The target is a STAS/SEC14 domain-containing protein from Myxococcota, or possibly one domain of it.

Target sequence: MVTVENREGRLIEVRQTGRVTVEELQASFPVFQRILSSKRERFVMATDWRGMRVLDSKTSEFLLGIMRDKNDRIERQVLVMDPSAVMGLQVHRLFKDAGGESRAVFESPDQARAWLDGVLTPLEMGSLRRFLTAGMAA

Starting nanobody, numbered sequentially along the chain: EVQLQASGGGLVQPGGSLRLSCAASGITFSTYVTSWYRQAPGKQREVVATISTRGNTYYQDSVEGRFTISRDMAKNTVYLQMNSLKPEDTAVYFCNALEAIGGGREYWGQGTQVTVSS

Folding the sequences together gives this model.
Amino acid sequence: MVTVENREGRLIEVRQTGRVTVEELQASFPVFQRILSSKRERFVMATDWRGMRVLDSKTSEFLLGIMRDKNDRIERQVLVMDPSAVMGLQVHRLFKDAGGESRAVFESPDQARAWLDGVLTPLEMGSLRRFLTAGMAA
Amino acid sequence: EVQLQASGGGLVQPGGSLRLSCAASGITFSTYVTSWYRQAPGKQREVVATISTRGNTYYQDSVEGRFTISRDMAKNTVYLQMNSLKPEDTAVYFCNALEAIGGGREYWGQGTQVTVSS
């Protein structure tokens, strides 16, 4: 499943679990666009892939297209995933192919928070902490 | 050339203490998020402590209260003070530096063995 929320400031919180399809990405895209249009500033994106299966080629290509199209609207993206050699390779390839300079992937929510510490406000950091903790409960 | 040199490992009895050091050349830790990882035989590498560029610290639950990560910017060195050591802390410990700005370049030190046995 795919959820997209902007709970605090410039932080976009994206959760993706299970088998994510092109149809699900298409369905979530209008919410994502509405959030991006709500402010002139660039956003910071936290993406939680814990519990997500490896994307098939079609879905991966579609997601890459979205990432390339929105590079200029995202200041920084962090991605958190479960430990997985296969998922790790997919994510690194996806980030390399998307371009842009400010993406990182971690298996540790603490490292993800540490990496955004200099970018987010205290309120945004609090929202991020709650978001990442909720993913652990699943 | 970037090098991270981890040291300070050894054999210690349960309840004992060790201090690990990670000295860097080729980078300055001030612009890096730095972490200590450990890997026990047959297990995946796991992060145990992280310090942000602003000096905020984060710990794995199993070590919080016992381990302290810190930096000495004049010596360009990151430390891990390990107190109240337990047999389950036995692992090879690695330091890691991840660039906080730009492309996210990542550097790893060579491991230093910590063995906690009675």

All structures and binding effects described here are computed, not measured.

## Step 1: Tyr58Arg + Gly102Leu

The Tyr58Arg + Gly102Leu variant shows reduced predicted binding to the target. The edits replace an aromatic ring in the binder's CDR2 with a positive charge and add a hydrophobic side chain to CDR3. Neither the starting design nor the variant can be placed reliably on the target, so contacts cannot show which edit is responsible. Both are dropped.

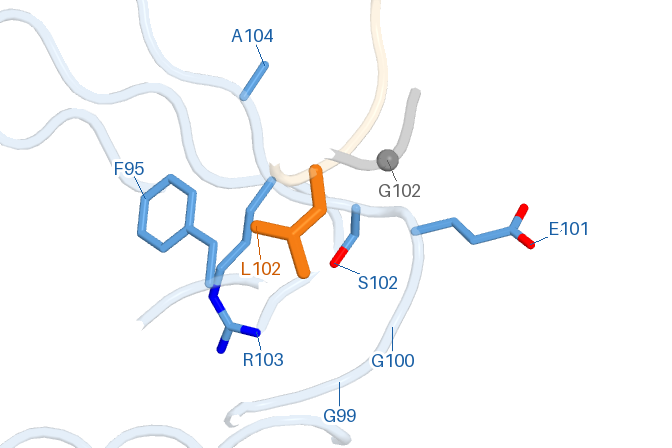
Gly102Leu near target Phe95 and Gly99 to Ala104, with the earlier binder overlaid on the new pose; the old side chain is gray, the new one orange and the target's residues blue. In every panel, a dashed line is a polar contact in that particular model; only those that persist from model to model count as bonds in the text.

## Step 2: Ser52Lys

Relative to the starting design, Ser52Lys is predicted to weaken the association with the target. A small hydroxyl side chain in CDR2 becomes long and positively charged. The binding position is uncertain before and after, leaving the loss unexplained, and Ser52 stays.

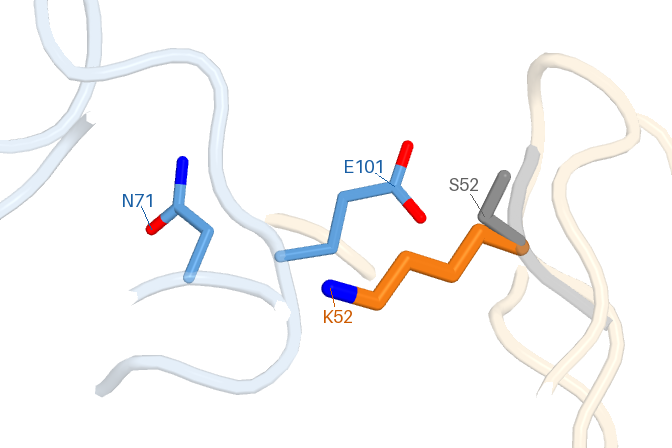
Ser52Lys near target Asn71 and Glu101, with the earlier binder overlaid on the new pose.

## Step 3: Arg54Ser

Judged against the starting design, the Arg54Ser variant's predicted hold on the target is looser. This CDR2 edit removes both length and charge, and without a dependable model of the complex, either could be the cause. Arg54 is retained.

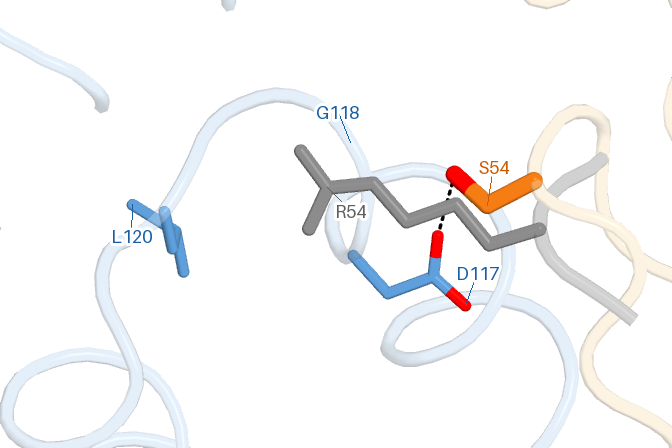
Arg54Ser with target Asp117, Gly118 and Leu120.

## Step 4: Asn56Phe

The Asn56Phe variant is expected to bind less well than the starting design. It trades a CDR2 amide, able to donate and accept hydrogen bonds, for a nonpolar ring. No clear binding arrangement emerges, and the edit is set aside.

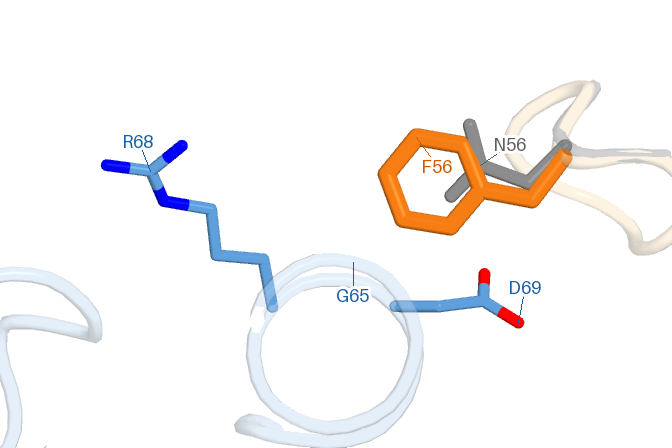
Asn56Phe near target Gly65, Arg68 and Asp69, with the earlier binder overlaid on the new pose.

## Step 5: Val33Phe

Relative to the starting design, Val33Phe weakens the computed association. This CDR1 position stays hydrophobic but grows considerably, so size or shape may be the difficulty, although no trustworthy contacts are available to confirm it. Val33 stays.

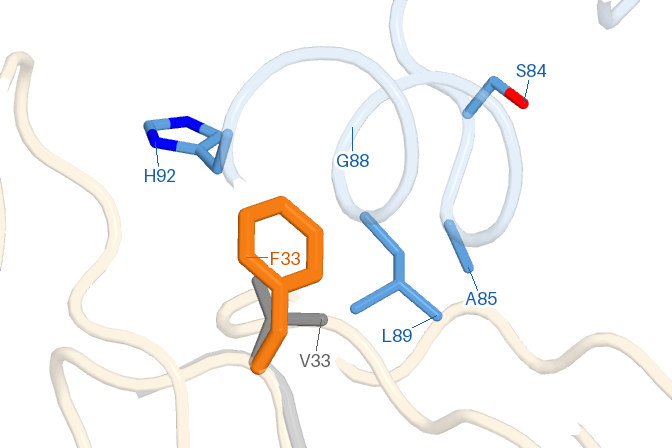
Val33Phe near target Ser84, Ala85, Gly88, Leu89 and His92, with the earlier binder overlaid on the new pose.

## Step 6: Ser52Thr

The Ser52Thr variant's modelled hold is looser than that of the starting design. Threonine keeps the hydroxyl and adds only a methyl group. Taken with the lysine result, this suggests little tolerance for bulk at this CDR2 position, though the binder's placement remains uncertain. The edit is dropped.

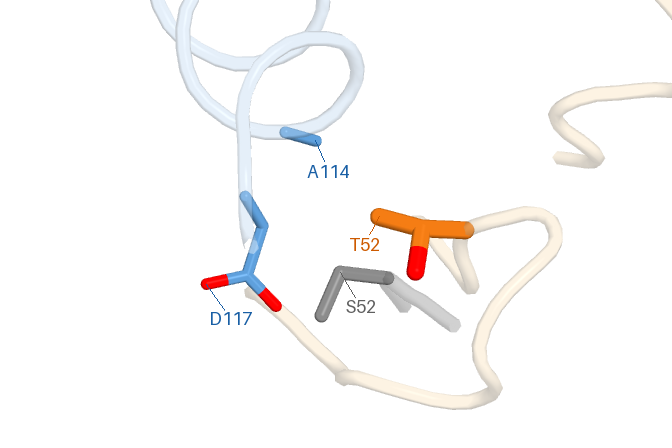
Ser52Thr with target Ala114 and Asp117.

## Step 7: Arg54Gln

The Arg54Gln variant shows essentially unchanged predicted binding. Glutamine lacks arginine's charge but keeps much of its reach. Since the shorter serine fares worse, length may matter more than charge here, an inference made without reliable contacts. The starting design remains the best design so far.

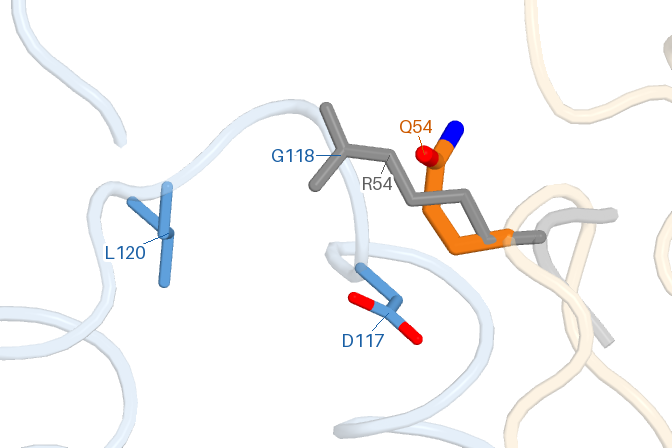
Arg54Gln with target Asp117, Gly118 and Leu120.

## Step 8: Ser52Ile + Gly103Arg

Relative to the starting design, Ser52Ile + Gly103Arg is predicted to weaken the association. Isoleucine removes a CDR2 hydroxyl and adds bulk, while arginine replaces a flexible CDR3 glycine. The result agrees with the other edits at position 52, but the two effects cannot be separated and the complex is still poorly defined. Neither edit is kept.

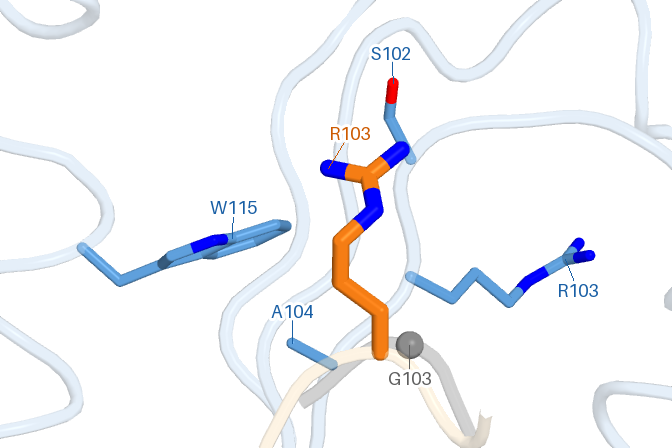
Gly103Arg near target Ser102, Arg103, Ala104 and Trp115, with the earlier binder overlaid on the new pose.

## Step 9: Ser35Ala + Leu98Phe

Judged against the starting design, the Ser35Ala + Leu98Phe variant's predicted hold is looser. CDR1 loses a hydroxyl and CDR3 gains a larger, aromatic side chain. With no settled binding position, either could account for the decline, and both are discarded.

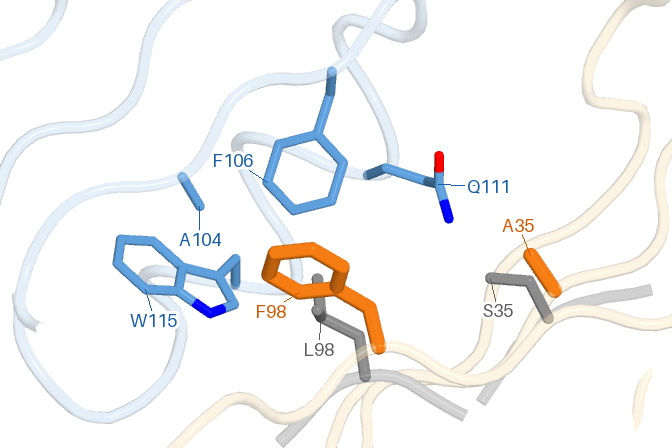
Ser35Ala + Leu98Phe with target Ala104, Phe106, Gln111 and Trp115.

## Step 10: Ser35Arg

The Ser35Arg variant shows reduced binding in the computation. A long, charged side chain replaces a small polar one at the end of CDR1. The model is too uncertain to show what it disturbs, and Ser35 stays.

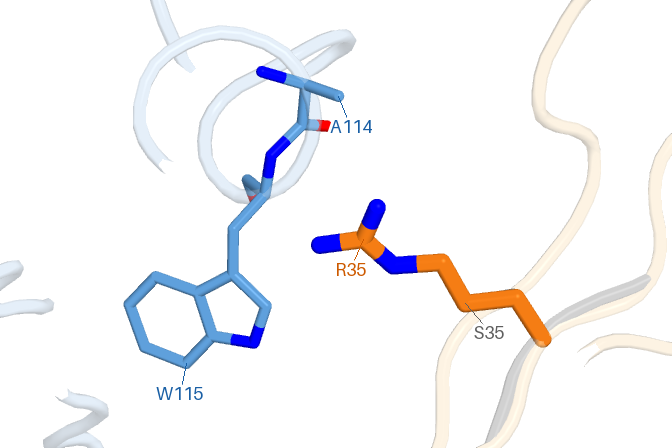
Ser35Arg near target Ala114 and Trp115, with the earlier binder overlaid on the new pose.

## Step 11: Thr50Leu

Relative to the starting design, Thr50Leu weakens the predicted association. Leucine is larger than this CDR2 threonine and has no hydroxyl, but there are no dependable contacts to tell which difference counts. The starting design is still the best design so far.

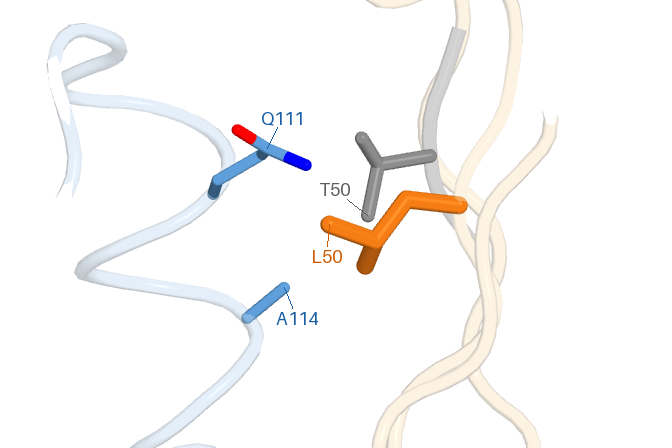
Thr50Leu with target Gln111 and Ala114.

## Step 12: Leu98Val

Judged against the starting design, the Leu98Val variant's predicted hold is much firmer. With leucine at this CDR3 position the binder has no well-defined place on the target. With valine it settles into one, and Val98 rests against Phe106 on a target strand.

Valine is one carbon smaller than leucine and branches closer to the backbone. A plausible reading is that it keeps a hydrophobic contact with the aromatic ring while letting the surrounding surfaces meet. The larger phenylalanine of step 9 fits that reading, although it comes with a second edit. Leu98Val is carried forward.

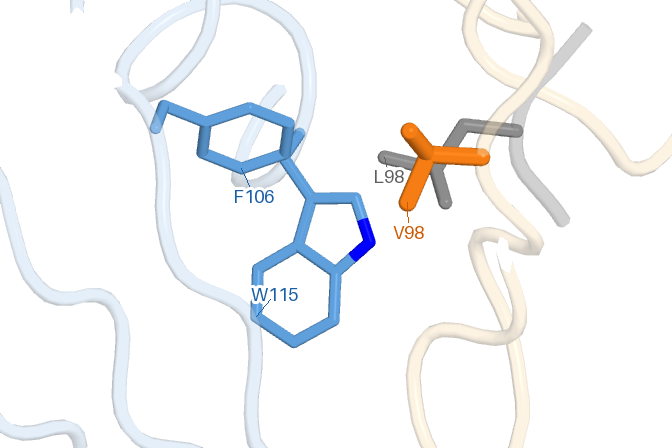
Leu98Val with target Phe106 and Trp115.

## Step 13: Ser35Arg

The Ser35Arg variant, now built on the Val98 design, shows greatly reduced predicted binding. In the best design so far, binder Ser35 forms a hydrogen bond with Gln111 on a target helix. With arginine, the whole binder loses its defined placement.

Serine's short reach means that the two surfaces lie close together here, so arginine probably has no room. That could also account for its result in step 10. The edit is dropped.

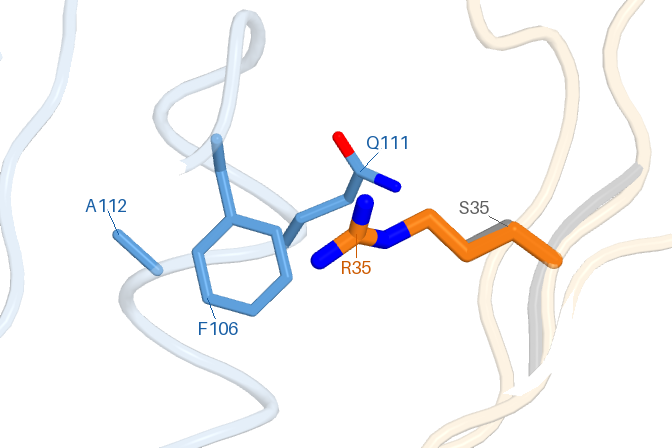
Ser35Arg near target Phe106, Gln111 and Ala112, with the variant overlaid on the earlier design's pose.

## Step 14: Thr53Ala

Relative to the best design so far, Thr53Ala strengthens the predicted association. Neither threonine nor alanine at this CDR2 position makes a consistent contact with the target. Elsewhere, a hydrogen bond between the backbones of binder Gly102 and target Ser102 disappears.

The contacts therefore do not explain the gain. Removing a branched side chain might ease the shape of CDR2, but that is conjecture. Thr53Ala is carried forward with Leu98Val.

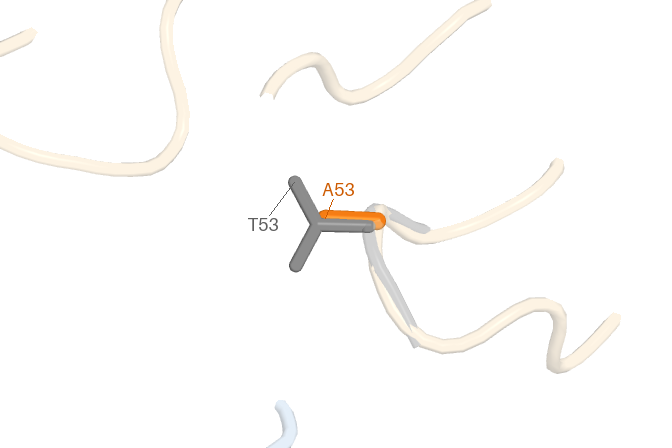
Thr53Ala, with no target residue close enough to be drawn.

## Step 15: Tyr58Glu

Judged against the best design so far, the Tyr58Glu variant's modelled hold is far looser. Tyr58, in CDR2, lies across Asp110, Arg113 and Ala114 of the target helix. With glutamate, the binder can no longer be positioned reliably.

Glutamate might seem a natural partner for target Arg113, but it gives up the ring's broad surface and would bring a negative charge near target Asp110. Since the variant carrying the oppositely charged Arg58 also declines in step 1, albeit with a second edit, loss of the ring is the simpler inference. Tyr58 stays.

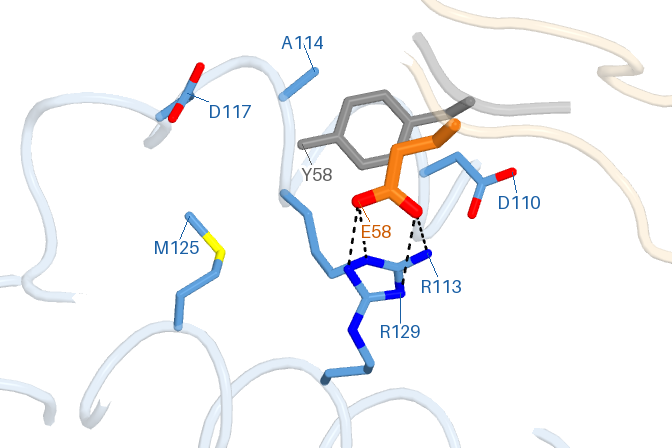
Tyr58Glu with target residues including Asp110, Arg113, Ala114 and Asp117.

## Step 16: Gly102Arg + Gly104Ser

The Gly102Arg + Gly104Ser variant shows improved predicted binding over the best design so far. In CDR3, Gly102 only grazes target Glu101, whereas Arg102 lies against it. The charges are complementary, though the model shows packing rather than a salt bridge. Binder Gly104 brushes target Glu101, Arg103 and Ala104, while Ser104 keeps just a faint contact with that arginine.

New hydrogen bonds also appear, from the backbone of binder Ala100 to target Trp115, and between the backbones of binder Gly103 and target Arg103. Replacing flexible glycines may steady the loop in a shape that suits these bonds. The gain belongs to the pair, since neither edit is tested alone, and both are carried forward.

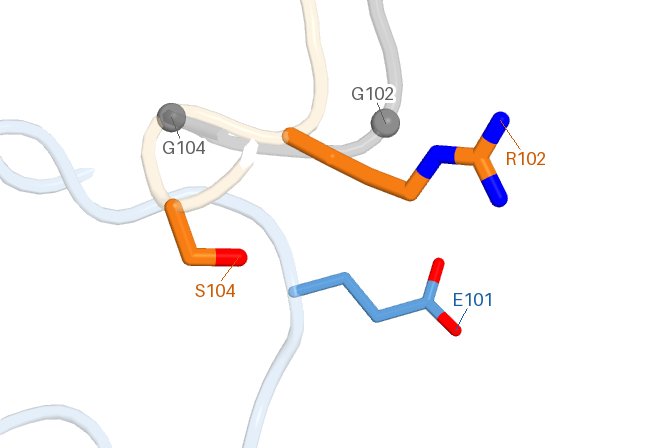
Gly102Arg + Gly104Ser near target Glu101, with the earlier binder overlaid on the new pose.

## Step 17: Tyr59Phe

Relative to the best design so far, Tyr59Phe does not appreciably alter the predicted association. Either ring at this CDR2 position makes only glancing contact with target Asp110, so the hydroxyl appears to contribute little. Binder Ser35 and Tyr37 gain packing against target Gln111, with no overall benefit. The edit is not adopted.

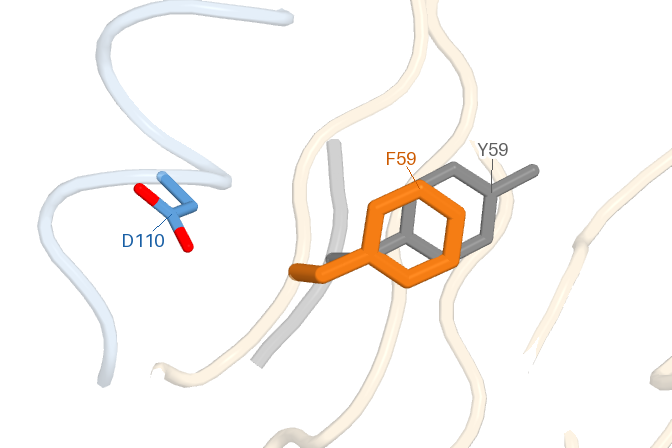
Tyr59Phe with target Asp110.

## What the predictions favor

The best design overall carries Thr53Ala + Leu98Val + Gly102Arg + Gly104Ser. It is predicted to bind far better than the starting design, and its interface is modelled with confidence.

Final sequence: EVQLQASGGGLVQPGGSLRLSCAASGITFSTYVTSWYRQAPGKQREVVATISARGNTYYQDSVEGRFTISRDMAKNTVYLQMNSLKPEDTAVYFCNAVEAIRGSREYWGQGTQVTVSS

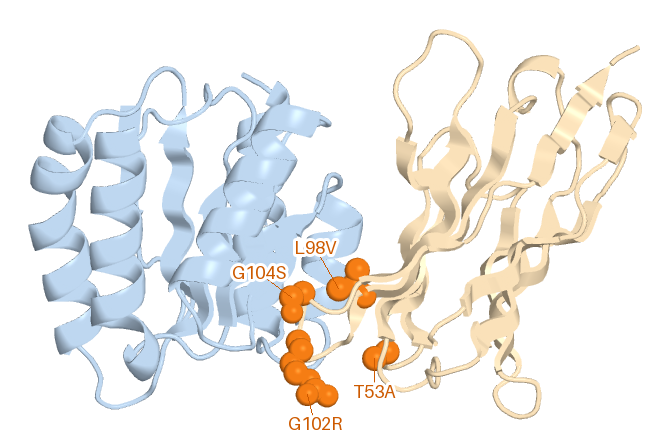
The final complex, with the target pale blue, the binder pale orange and the side chains that differ from the start as orange spheres.

Along the target helix, the predictions favor compact side chains and a broad aromatic ring. Target Gln111 forms hydrogen bonds with binder Ser35 and Tyr37 and is flanked by binder Val47 and Thr50. Binder Val33 meets target Ala114 and Trp115, while binder Tyr58 covers target Asp110, Arg113 and Ala114. Just past the helix, target Asp117 takes hydrogen bonds from binder Ser52 and Asn56, which suggests that it wants modestly sized polar partners. Binder Arg54 lies along target Asp117 and Gly118, where a long side chain seems to matter more than a charge.

At the neighboring strands and loop, the models favor a small hydrophobic residue, binder Val98, against target Phe106. Much of the rest of CDR3 works through its backbone: binder Glu99 bonds to target Trp115, Ala100 to target Arg76 and Trp115, Ile101 to target Ser102, and Gly103 to target Arg103. Binder Arg102 adds side-chain contact with target Glu101. In the binder's framework, Arg45 forms a salt bridge with target Glu107, and Gln44 and Val47 touch target Pro83 and Ser108 respectively, though no edit tests these contacts.

The predictions argue against added bulk at binder positions 33, 35, 50 and 52, against a large ring in place of Asn56 or a short side chain in place of Arg54, and against trading the Tyr58 ring for a charge. Above all they favor close fit over size, with the largest computed gain coming from the removal of a single carbon at position 98.